Mutating a Miniprotein Binder of a Thioredoxin Family Protein

The target is a thioredoxin family protein from Saccharibacillus.

Target sequence: MRPPQHVRNSVRGQAGTCHLASRFHAGRRPQTRRGGAIAVVRESTERELLGWIEAGERRIIVFGHTPFCGTCRVARRMLEVVEQMNPEIDIYALDLNFAPEFIQKYRVRSTPSLSVFEPGTRGEPRTAYAMQSVPYLLDFIG

Starting binder sequence: PPSSAEMIYFFIENLKEEGPEAVREVLEDLIFFFNLDPDLRSKLEALYRKVKSSGSGDYEEEARELIRILEDYARELEREAAQ

The predicted pose of the binder on its target:
Amino acid sequence: MRPPQHVRNSVRGQAGTCHLASRFHAGRRPQTRRGGAIAVVRESTERELLGWIEAGERRIIVFGHTPFCGTCRVARRMLEVVEQMNPEIDIYALDLNFAPEFIQKYRVRSTPSLSVFEPGTRGEPRTAYAMQSVPYLLDFIG
Amino acid sequence: PPSSAEMIYFFIENLKEEGPEAVREVLEDLIFFFNLDPDLRSKLEALYRKVKSSGSGDYEEEARELIRILEDYARELEREAAQ
């Protein structure tokens, strides 16, 4: 049984294929915010999200991901921390393999992506593709 | 959005609520997903090595040490922000 290999250099932004995955324990850390466990970065469907975005009644934040995307796993964990830290942030995960209309309409160019739709916008999200850190994502979401 | 100090207090509260078993995950979140100043990073990395080499599930001492490190750092951040 080999001990985990530690790599601290800049190439490890994508280390989720080896080292970051091995750092996730079997038990998922429960989210506790003033009285309850809440599922974070909840998976949603294209139909739900398009409907909510079109209604424009509240902020909608979409994490675009695909299977077999190592950087998506790292980004997902960062967004889980973001959501745990700020209970008013709701992040919805969307599997882009099942979201061709979302991709075309909002011009999603790669994964992972984080798109922020403000209330009353005409479908013009702010989209980030570089998930640098938790503080960066908190600032981007605003 | 939370201040730097508020982000640190979130982890302190998480440790207190979830108990010593959260120590490893909190260290990993901080070390890999935050832009830590070098002194804090050094302290957290040293503690992380200690936690990884420990064989028991009893991290009470490490949790107290982590909380102390984070509390000191958060107070420093608050002092600097007040200036």
């Amino acid at each position: 049984m080999r001990p985990p290999q530690h790599v601290r250099n800049s190439v490890r932004g994508q280390a989720g294929t080896c080292h970051l995955a091995s750092r996730f324990h079997a038990g998922r850390r429960p989210q506790t915010r003033r009285g309850g466990a809440i599922a974070v970065v909840r998976e949603s469907t294209e139909r739900e999200l398009l409907g909510w975005i079109e209604a424009g009644e509240r902020r909608i934040i979409v994490f675009g991901h695909t299977p077999f995307c190592g950087t998506c796993r790292v980004a997902r964990r960062m967004l889980e921390v973001v959501e745990q830290m700020n209970p008013e942030i709701d992040i919805y995960a969307l599997d882009l393999n099942f979201a061709p209309e979302f991709i075309q309409k909002y011009r999603v160019r790669s994964t992972p992506s984080l798109s922020v739709f403000e209330p009353g916008t005409r479908g013009e999200p702010r989209t980030a593709y570089a998930m640098q850190s938790v503080p960066y994502l908190l600032d981007f979401i605003g | 959005p939370p201040s730097s100090a508020e982000m640190i207090y979130f982890f302190i509260e998480n440790l207190k609520e979830e108990g010593p078993e959260a120590v490893r995950e909190v260290l990993e979140d901080l070390i890999f997903f935050f832009n830590l100043d070098p002194d804090l990073r050094s302290k957290l990395e040293a503690l992380y090595r200690k936690v990884k080499s420990s064989g028991s599930g009893d991290y009470e001492e490490e949790a107290r040490e982590l909380i102390r490190i984070l509390e000191d750092y958060a107070r420093e951040l608050e002092r600097e922000a007040a200036q």

All structures and binding effects described here are computational predictions, with no experimental measurements behind them.

The first mutant modeled is Glu25→Gln + Asp29→Phe, and it appears to impair binding severely. In the starting binder, both acidic residues lie on helix 2 and form salt bridges with target Arg77. Neither replacement carries a charge, and the mutant has no reliable pose. Leaving the arginine without an acidic partner is a plausible cause, although the two mutations need not be equally costly. The starting design remains the running best.

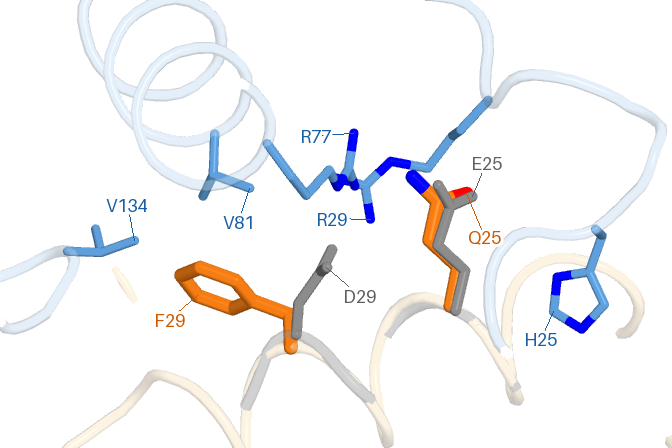
Glu25→Gln + Asp29→Phe overlaid on the earlier pose near target Arg77 and Val81, with old side chains gray, new ones orange and target residues blue. Each close-up shows one of several predicted models, with close polar atoms joined by dashes; the text goes by what most predictions agree on, which may be fewer bonds.

Predicted affinity after Asp29→Asn + Phe34→Val stands far below that of the running best. Asparagine keeps the shape of Asp29 but lacks the charge that pairs with target Arg77. Phe34, in the loop after helix 2, lies against target Met85, Val134 and Pro135, a nonpolar patch that the smaller valine would cover less fully. No dependable pose emerges, and either loss could be responsible.

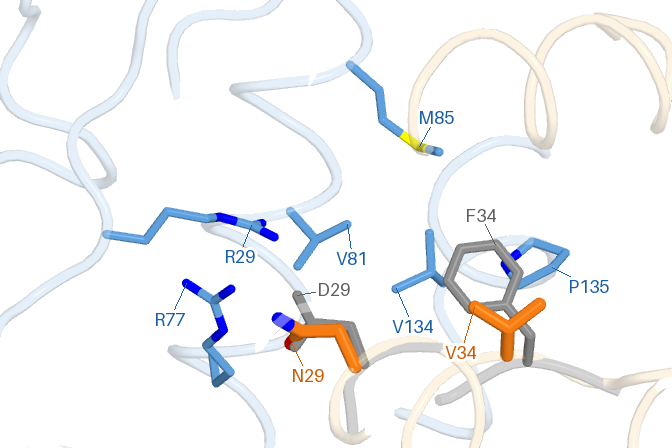
Asp29→Asn + Phe34→Val overlaid on the earlier pose, with target Arg77, Met85, Val134 and Pro135.

Applied to the running best, Phe33→Glu + Glu45→Lys + Tyr48→Glu is predicted to disfavor binding strongly. Phe33, on helix 2, rests against target Arg77 and Met78, while its backbone hydrogen bonds to that of target Val134. Glutamate would bring a charge into this closely packed spot, which may be why the mutant cannot be placed with confidence. The helix 3 residues 45 and 48 have no consistent target contact, though changing them could affect the fold.

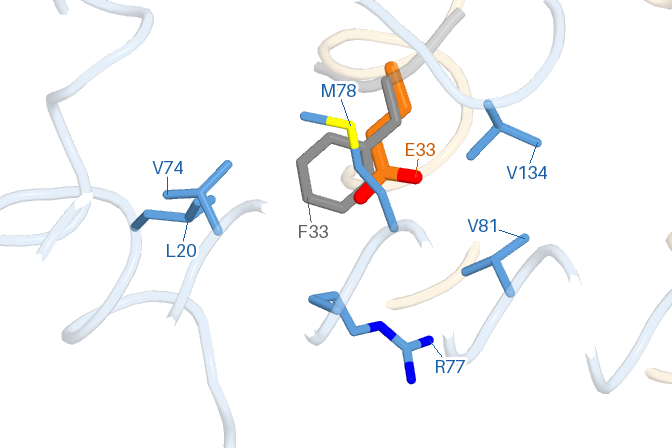
Phe33→Glu overlaid on the earlier pose, with target Arg77, Met78 and Val134.

Modeling Met7→Arg + Glu28→Tyr suggests much weaker binding. Met7 reaches from helix 1 to target Met85, Pro135 and Leu138, all nonpolar and poor company for a charged arginine. Glu28, on helix 2, has no regular partner on the target. Position 7 is therefore the likelier cause, but no trustworthy pose is available to confirm it.

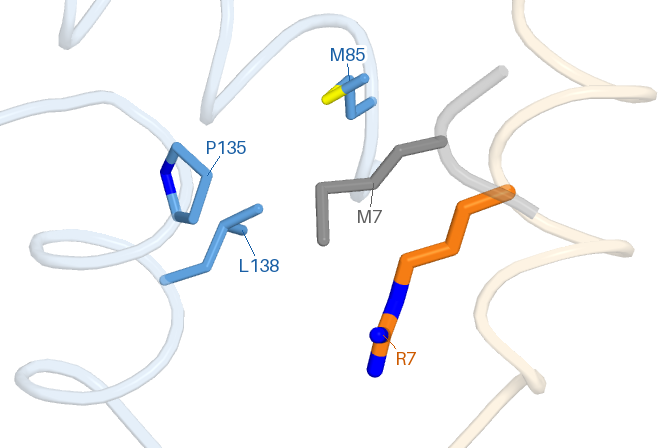
Met7→Arg overlaid on the earlier pose, with target Met85, Pro135 and Leu138.

Computed affinity after Pro2→Glu + Asp29→Glu falls well short of the running best, and the pose is unresolved. Pro2, in the binder's N-terminal loop, leans on target Leu138, a hydrophobic contact that glutamate suits poorly. At position 29 the charge survives, but an extra methylene could misalign the salt bridge to target Arg77. Even a conservative substitution may carry a cost.

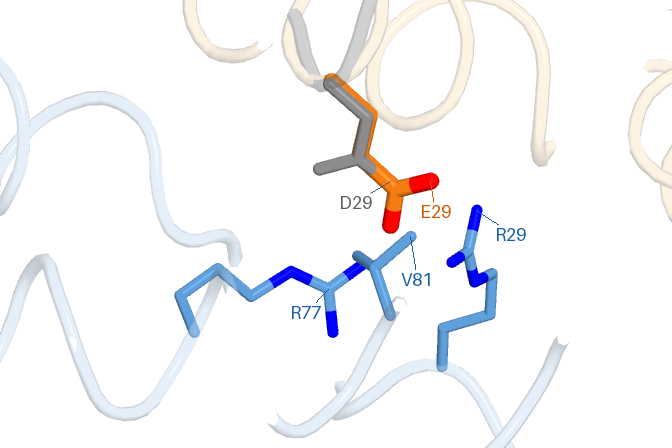
Asp29→Glu overlaid on the earlier pose, with target Arg29, Arg77 and Val81.

Introduced into the running best, Glu28→Asn + Phe32→His is expected to disfavor binding. Phe32, on helix 2, touches target His6, whereas the more polar histidine holds no lasting contact. Position 28 stays free of the target in both designs. The binder adopts a different pose, so the penalty may involve more than the lost ring contact.

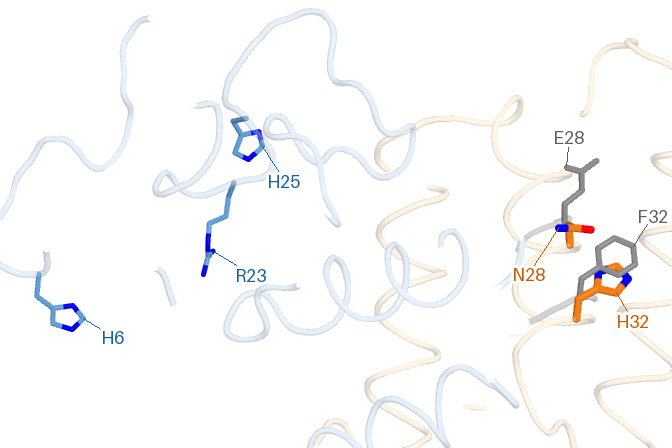
Glu28→Asn + Phe32→His, with target His6, Arg23 and His25.

The next mutant, Pro2→Leu + Glu18→Val, appears in the model to impair binding greatly. Leucine is nonpolar and might be expected to suit target Leu138, yet no convincing pose results. Proline also restricts the backbone, which may help position the N-terminus. Glu18, on helix 1, has no stable target contact, so the contacts leave the size of this loss unexplained.

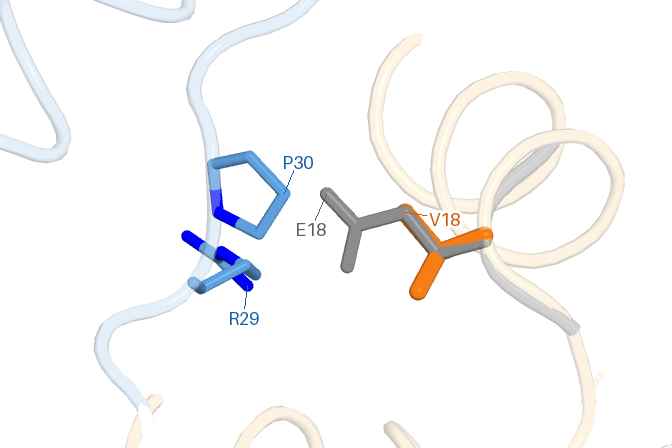
Glu18→Val overlaid on the earlier pose, with target Arg29 and Pro30.

Predicted affinity after Phe10→Ile + Phe34→Met lies far below that of the running best. Phe10, on helix 1, covers target Gln84 and Met85, and Phe34 meets the same methionine along with target Val134 and Pro135. Both replacements remain hydrophobic, but the pose becomes uncertain. A broad, flat ring probably matters at one or both positions.

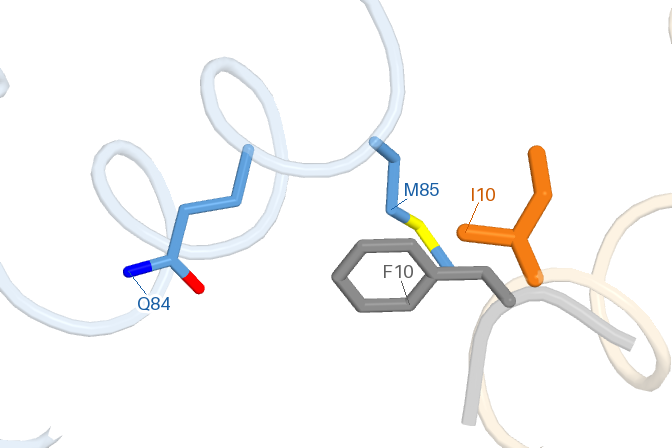
Phe10→Ile overlaid on the earlier pose, with target Gln84 and Met85.

Applied to the running best, Glu28→Gln + Phe34→Leu strongly disfavors predicted binding and yields no reliable pose. Of the two original residues, only Phe34 consistently touches the target. Valine, methionine and leucine at this position have now all accompanied large losses. Each came with another mutation, but the pattern suggests that the patch around target Met85, Val134 and Pro135 needs more than hydrophobicity.

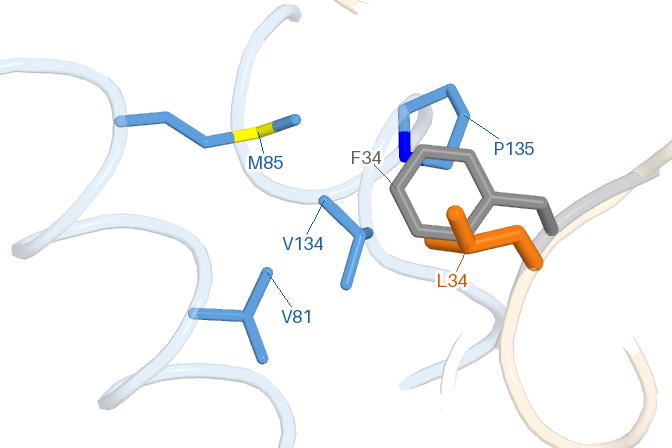
Phe34→Leu overlaid on the earlier pose, with target Met85, Val134 and Pro135.

Here the model tests Pro2→Phe + Arg24→Leu + Arg49→Glu, which appears to impair binding. Phe2 settles on target Met85, whereas proline sat on Leu138. Positions 24 and 49 remain out of regular contact. As the pose shifts, binder Glu25, Asp29 and Phe32 gain packing against target Arg77, Val81 and Met1, respectively, but binder Met7 loses target Leu138 and binder Phe11 loses target Met85. The gains seem not to repay the disturbance to helix 1.

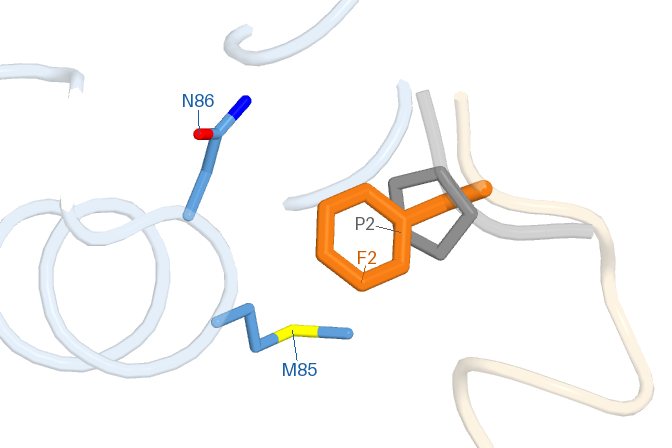
Pro2→Phe near target Met85 and Asn86, with the old binder overlaid on the new pose.

Modeled affinity after Pro1→Ala + Glu25→Asp + Glu28→Arg stands far below that of the running best, with no credible pose. Only Glu25 has an established target contact, its salt bridge with Arg77. Aspartate shortens its reach, while the new binder Arg28 puts positive charge near an arginine-rich part of the target. Repulsion could contribute, but the effects cannot be separated.

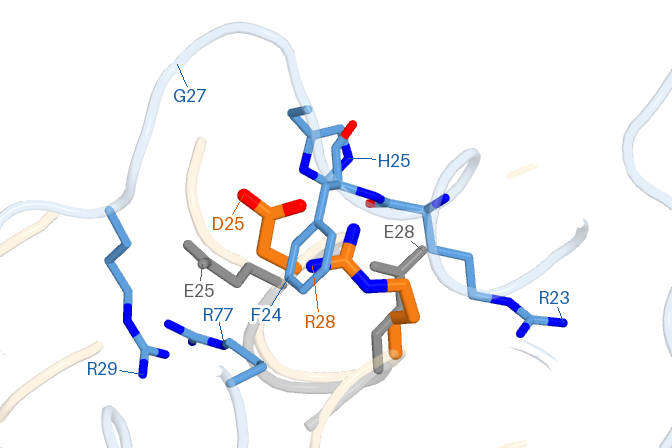
Glu25→Asp + Glu28→Arg overlaid on the earlier pose, with target Arg23, Arg29 and Arg77.

Applied to the running best, Pro1→Asn + Glu17→Gln is predicted to favor binding. Pro1 has no steady partner, but Asn1 hydrogen bonds to target Asn86 and to the backbone of target Leu138, and also nestles against that leucine. An amide can both donate and accept hydrogen bonds, which suits this polar edge of a hydrophobic patch. Position 17, on helix 1, stays out of contact. The pose shifts, adding packing of binder Glu25 on target Arg77 and binder Phe33 on target Val74. Asn1 is the likelier source of the gain, and both mutations pass into the new running best.

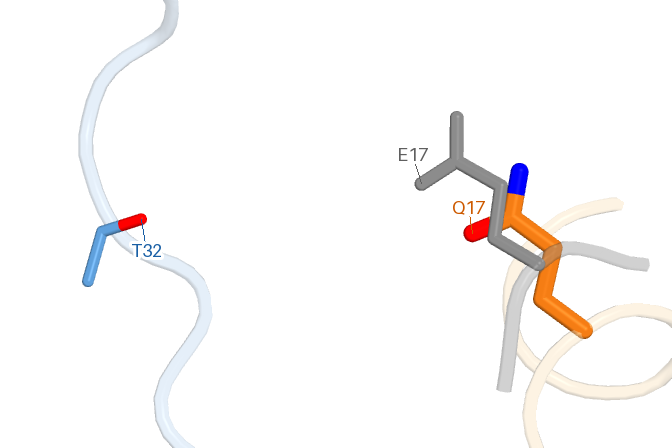
Glu17→Gln, with target Thr32.

When Phe10→Ile + Glu18→Gln + Arg24→Leu is modeled, it appears to impair binding severely. Positions 18 and 24 have no persistent contacts to lose, while isoleucine again removes the ring that lies over target Gln84 and Met85. The pose is again undefined, this time with Phe34 intact, which strengthens the case for phenylalanine at position 10.

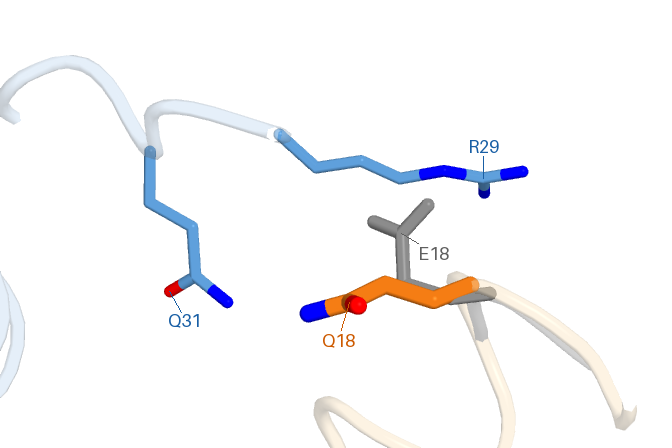
Glu18→Gln overlaid on the earlier pose, with target Arg29 and Gln31.

Predicted affinity after Ser4→Pro + Glu25→Gln + Leu40→Phe stands above that of the running best. Gln25 gives up the salt bridge to target Arg77 but still lies against it, and the pose shifts. Charge at position 25 is thus dispensable in this background, pointing to Asp29 as the probable problem in the first mutant. Position 4 on helix 1 and position 40 on helix 3 make no steady target contact before or after. Proline may stabilize the start of its helix, but the contacts do not explain the gain. All three mutations are carried forward.

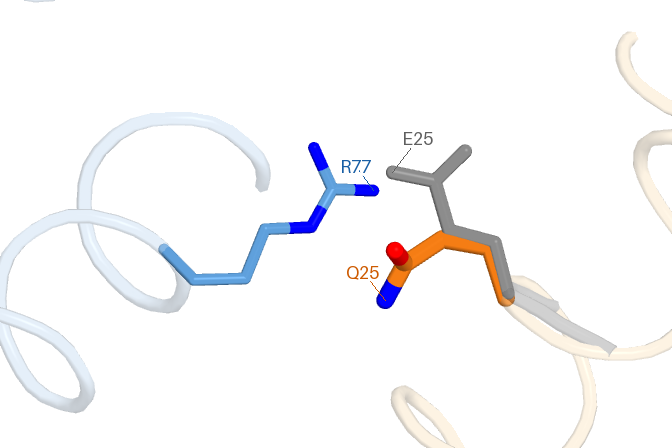
Glu25→Gln beside target Arg77, with the old binder overlaid on the new pose.

Added to the running best, Phe10→Ser + Glu13→His + Asn35→Trp is expected to disfavor binding strongly. The binder takes a different pose, in which the small, polar Ser10 has left target Gln84 and Met85 and only grazes target Arg2. Loop residue 35 trades a faint contact with target Ser133 for packing against target Ser110, and position 13 stays uninvolved. Losing the Phe10 ring fits the earlier results, although the bulky tryptophan may also displace the binder.

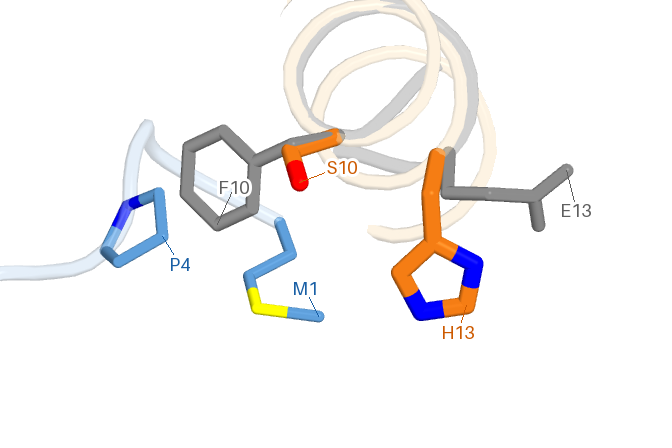
Phe10→Ser + Glu13→His near target Met1 and Pro4, with the old binder overlaid on the new pose.

Modeling Phe34→Ala + Glu78→Lys indicates a large loss of binding. Where phenylalanine spans target Met85, Val134 and Pro135, the methyl group of alanine merely brushes Pro135, and the binder sits differently. Position 78, on helix 4, has no regular contact in either design. The uncovered hydrophobic patch is the most likely explanation.

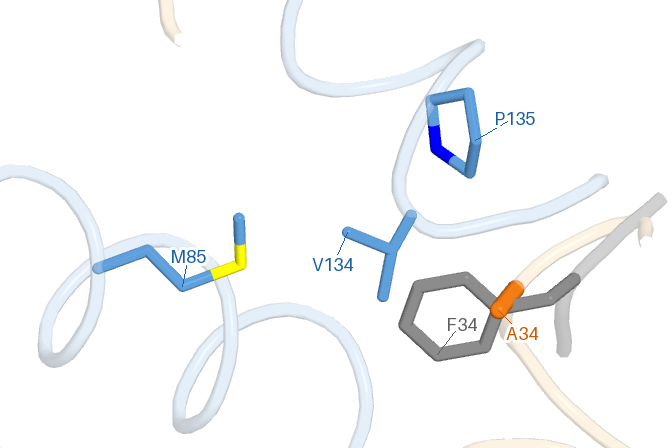
Phe34→Ala, with target Met85, Val134 and Pro135.

Computed affinity after Phe33→Leu + Asn35→Pro rises above that of the running best. Leu33 loses the contact with target Val74 but keeps those with target Arg77 and Met78, along with the backbone hydrogen bond to target Val134. Pro35 presses against target Pro135, whereas asparagine only skimmed target Ser133. The pose shifts, and proline may both extend the nonpolar contact and stiffen the loop bearing Phe34. Their separate contributions are unknown, and the pair is kept in the new running best.

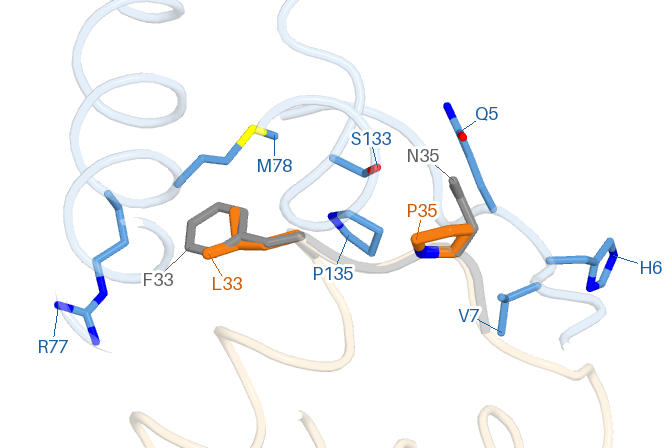
Phe33→Leu + Asn35→Pro near target Arg77, Met78, Ser133 and Pro135, with the old binder overlaid on the new pose.

Applied to the running best, Asn14→Lys + Leu33→Val + Asp37→Pro strongly disfavors predicted binding. Val33 keeps the backbone hydrogen bond and touches target Met78 and Val134, but no longer reaches target Arg77. The pose shifts, and binder Phe34 loses target Met85. Lys14 gains only a glancing contact with target Gln84, and loop position 37 has none. The short, β-branched valine may seat the end of helix 2 poorly, though Pro37 could also distort the loop.

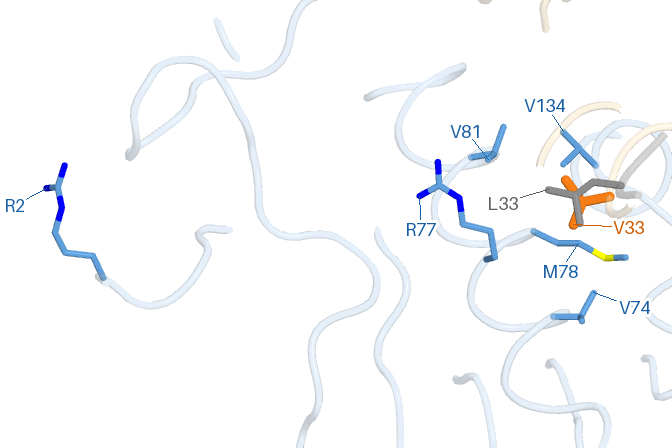
Leu33→Val, with target Arg77, Met78 and Val134.

The mutant Glu13→Asn + Ala81→Asn appears in the model to leave binding essentially unaffected. Neither position 13 on helix 1 nor position 81 near the binder's C-terminus engages the target consistently, before or after. The pose shifts, but polar replacements at these sites seem to be tolerated. The running best is unchanged.

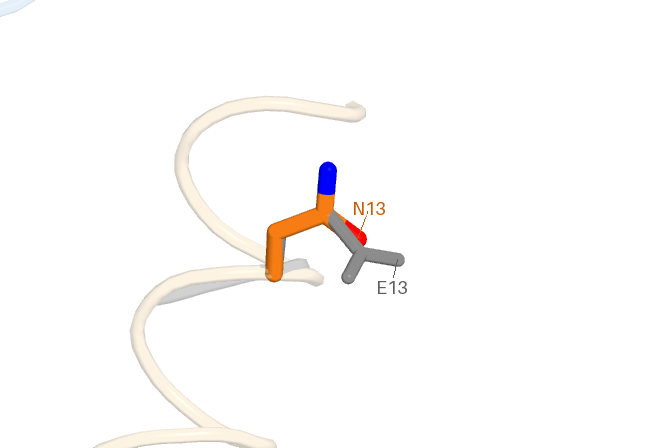
Glu13→Asn, with the old binder overlaid on the new pose and no target residue close enough to draw.

The best design overall carries Pro1→Asn + Ser4→Pro + Glu17→Gln + Glu25→Gln + Phe33→Leu + Asn35→Pro + Leu40→Phe. It is predicted to bind far better than the starting design, with a confidently modeled interface.

Final binder sequence: NPSPAEMIYFFIENLKQEGPEAVRQVLEDLIFLFPLDPDFRSKLEALYRKVKSSGSGDYEEEARELIRILEDYARELEREAAQ

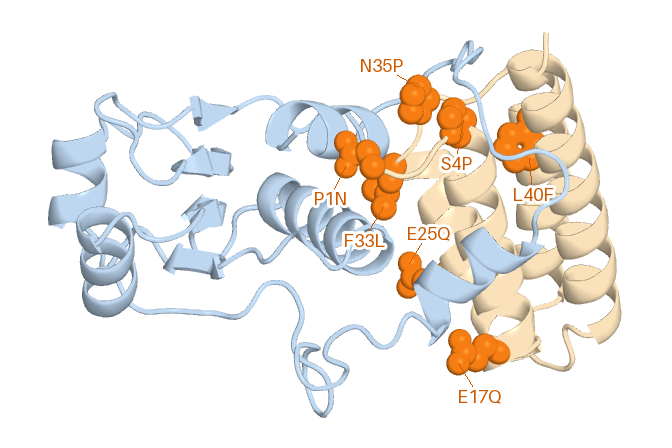
The final complex, with the target pale blue, the binder pale orange and side chains that differ from the start as orange spheres.

Against this target, the predictions favor a binder that covers the nonpolar surface formed by Met85, Val134, Pro135 and Leu138. Binder positions 10 and 34 do best with phenylalanine, supported by nonpolar Met7 and Phe11. Proline is preferred at binder position 2, where it meets target Leu138 and, in the final design, Phe24. At the edges, the best design uses a hydrogen-bonding amide at position 1, beside target Asn86, and a rigid proline at position 35, against target Pro135.

Around target Arg77, the predictions favor aspartate at binder position 29 for the salt bridge, while neutral glutamine serves at position 25. Binder position 33 needs a hydrophobic side chain long enough to reach target Arg77 and Met78, such as leucine or phenylalanine, with its backbone paired to target Val134. The changes to avoid are charges at positions 2, 7 and 33, valine at 33, smaller or nonaromatic residues at 10 and 34, and replacement of Asp29. Because every mutant combines mutations, these preferences are inferences, strongest where several mutants agree.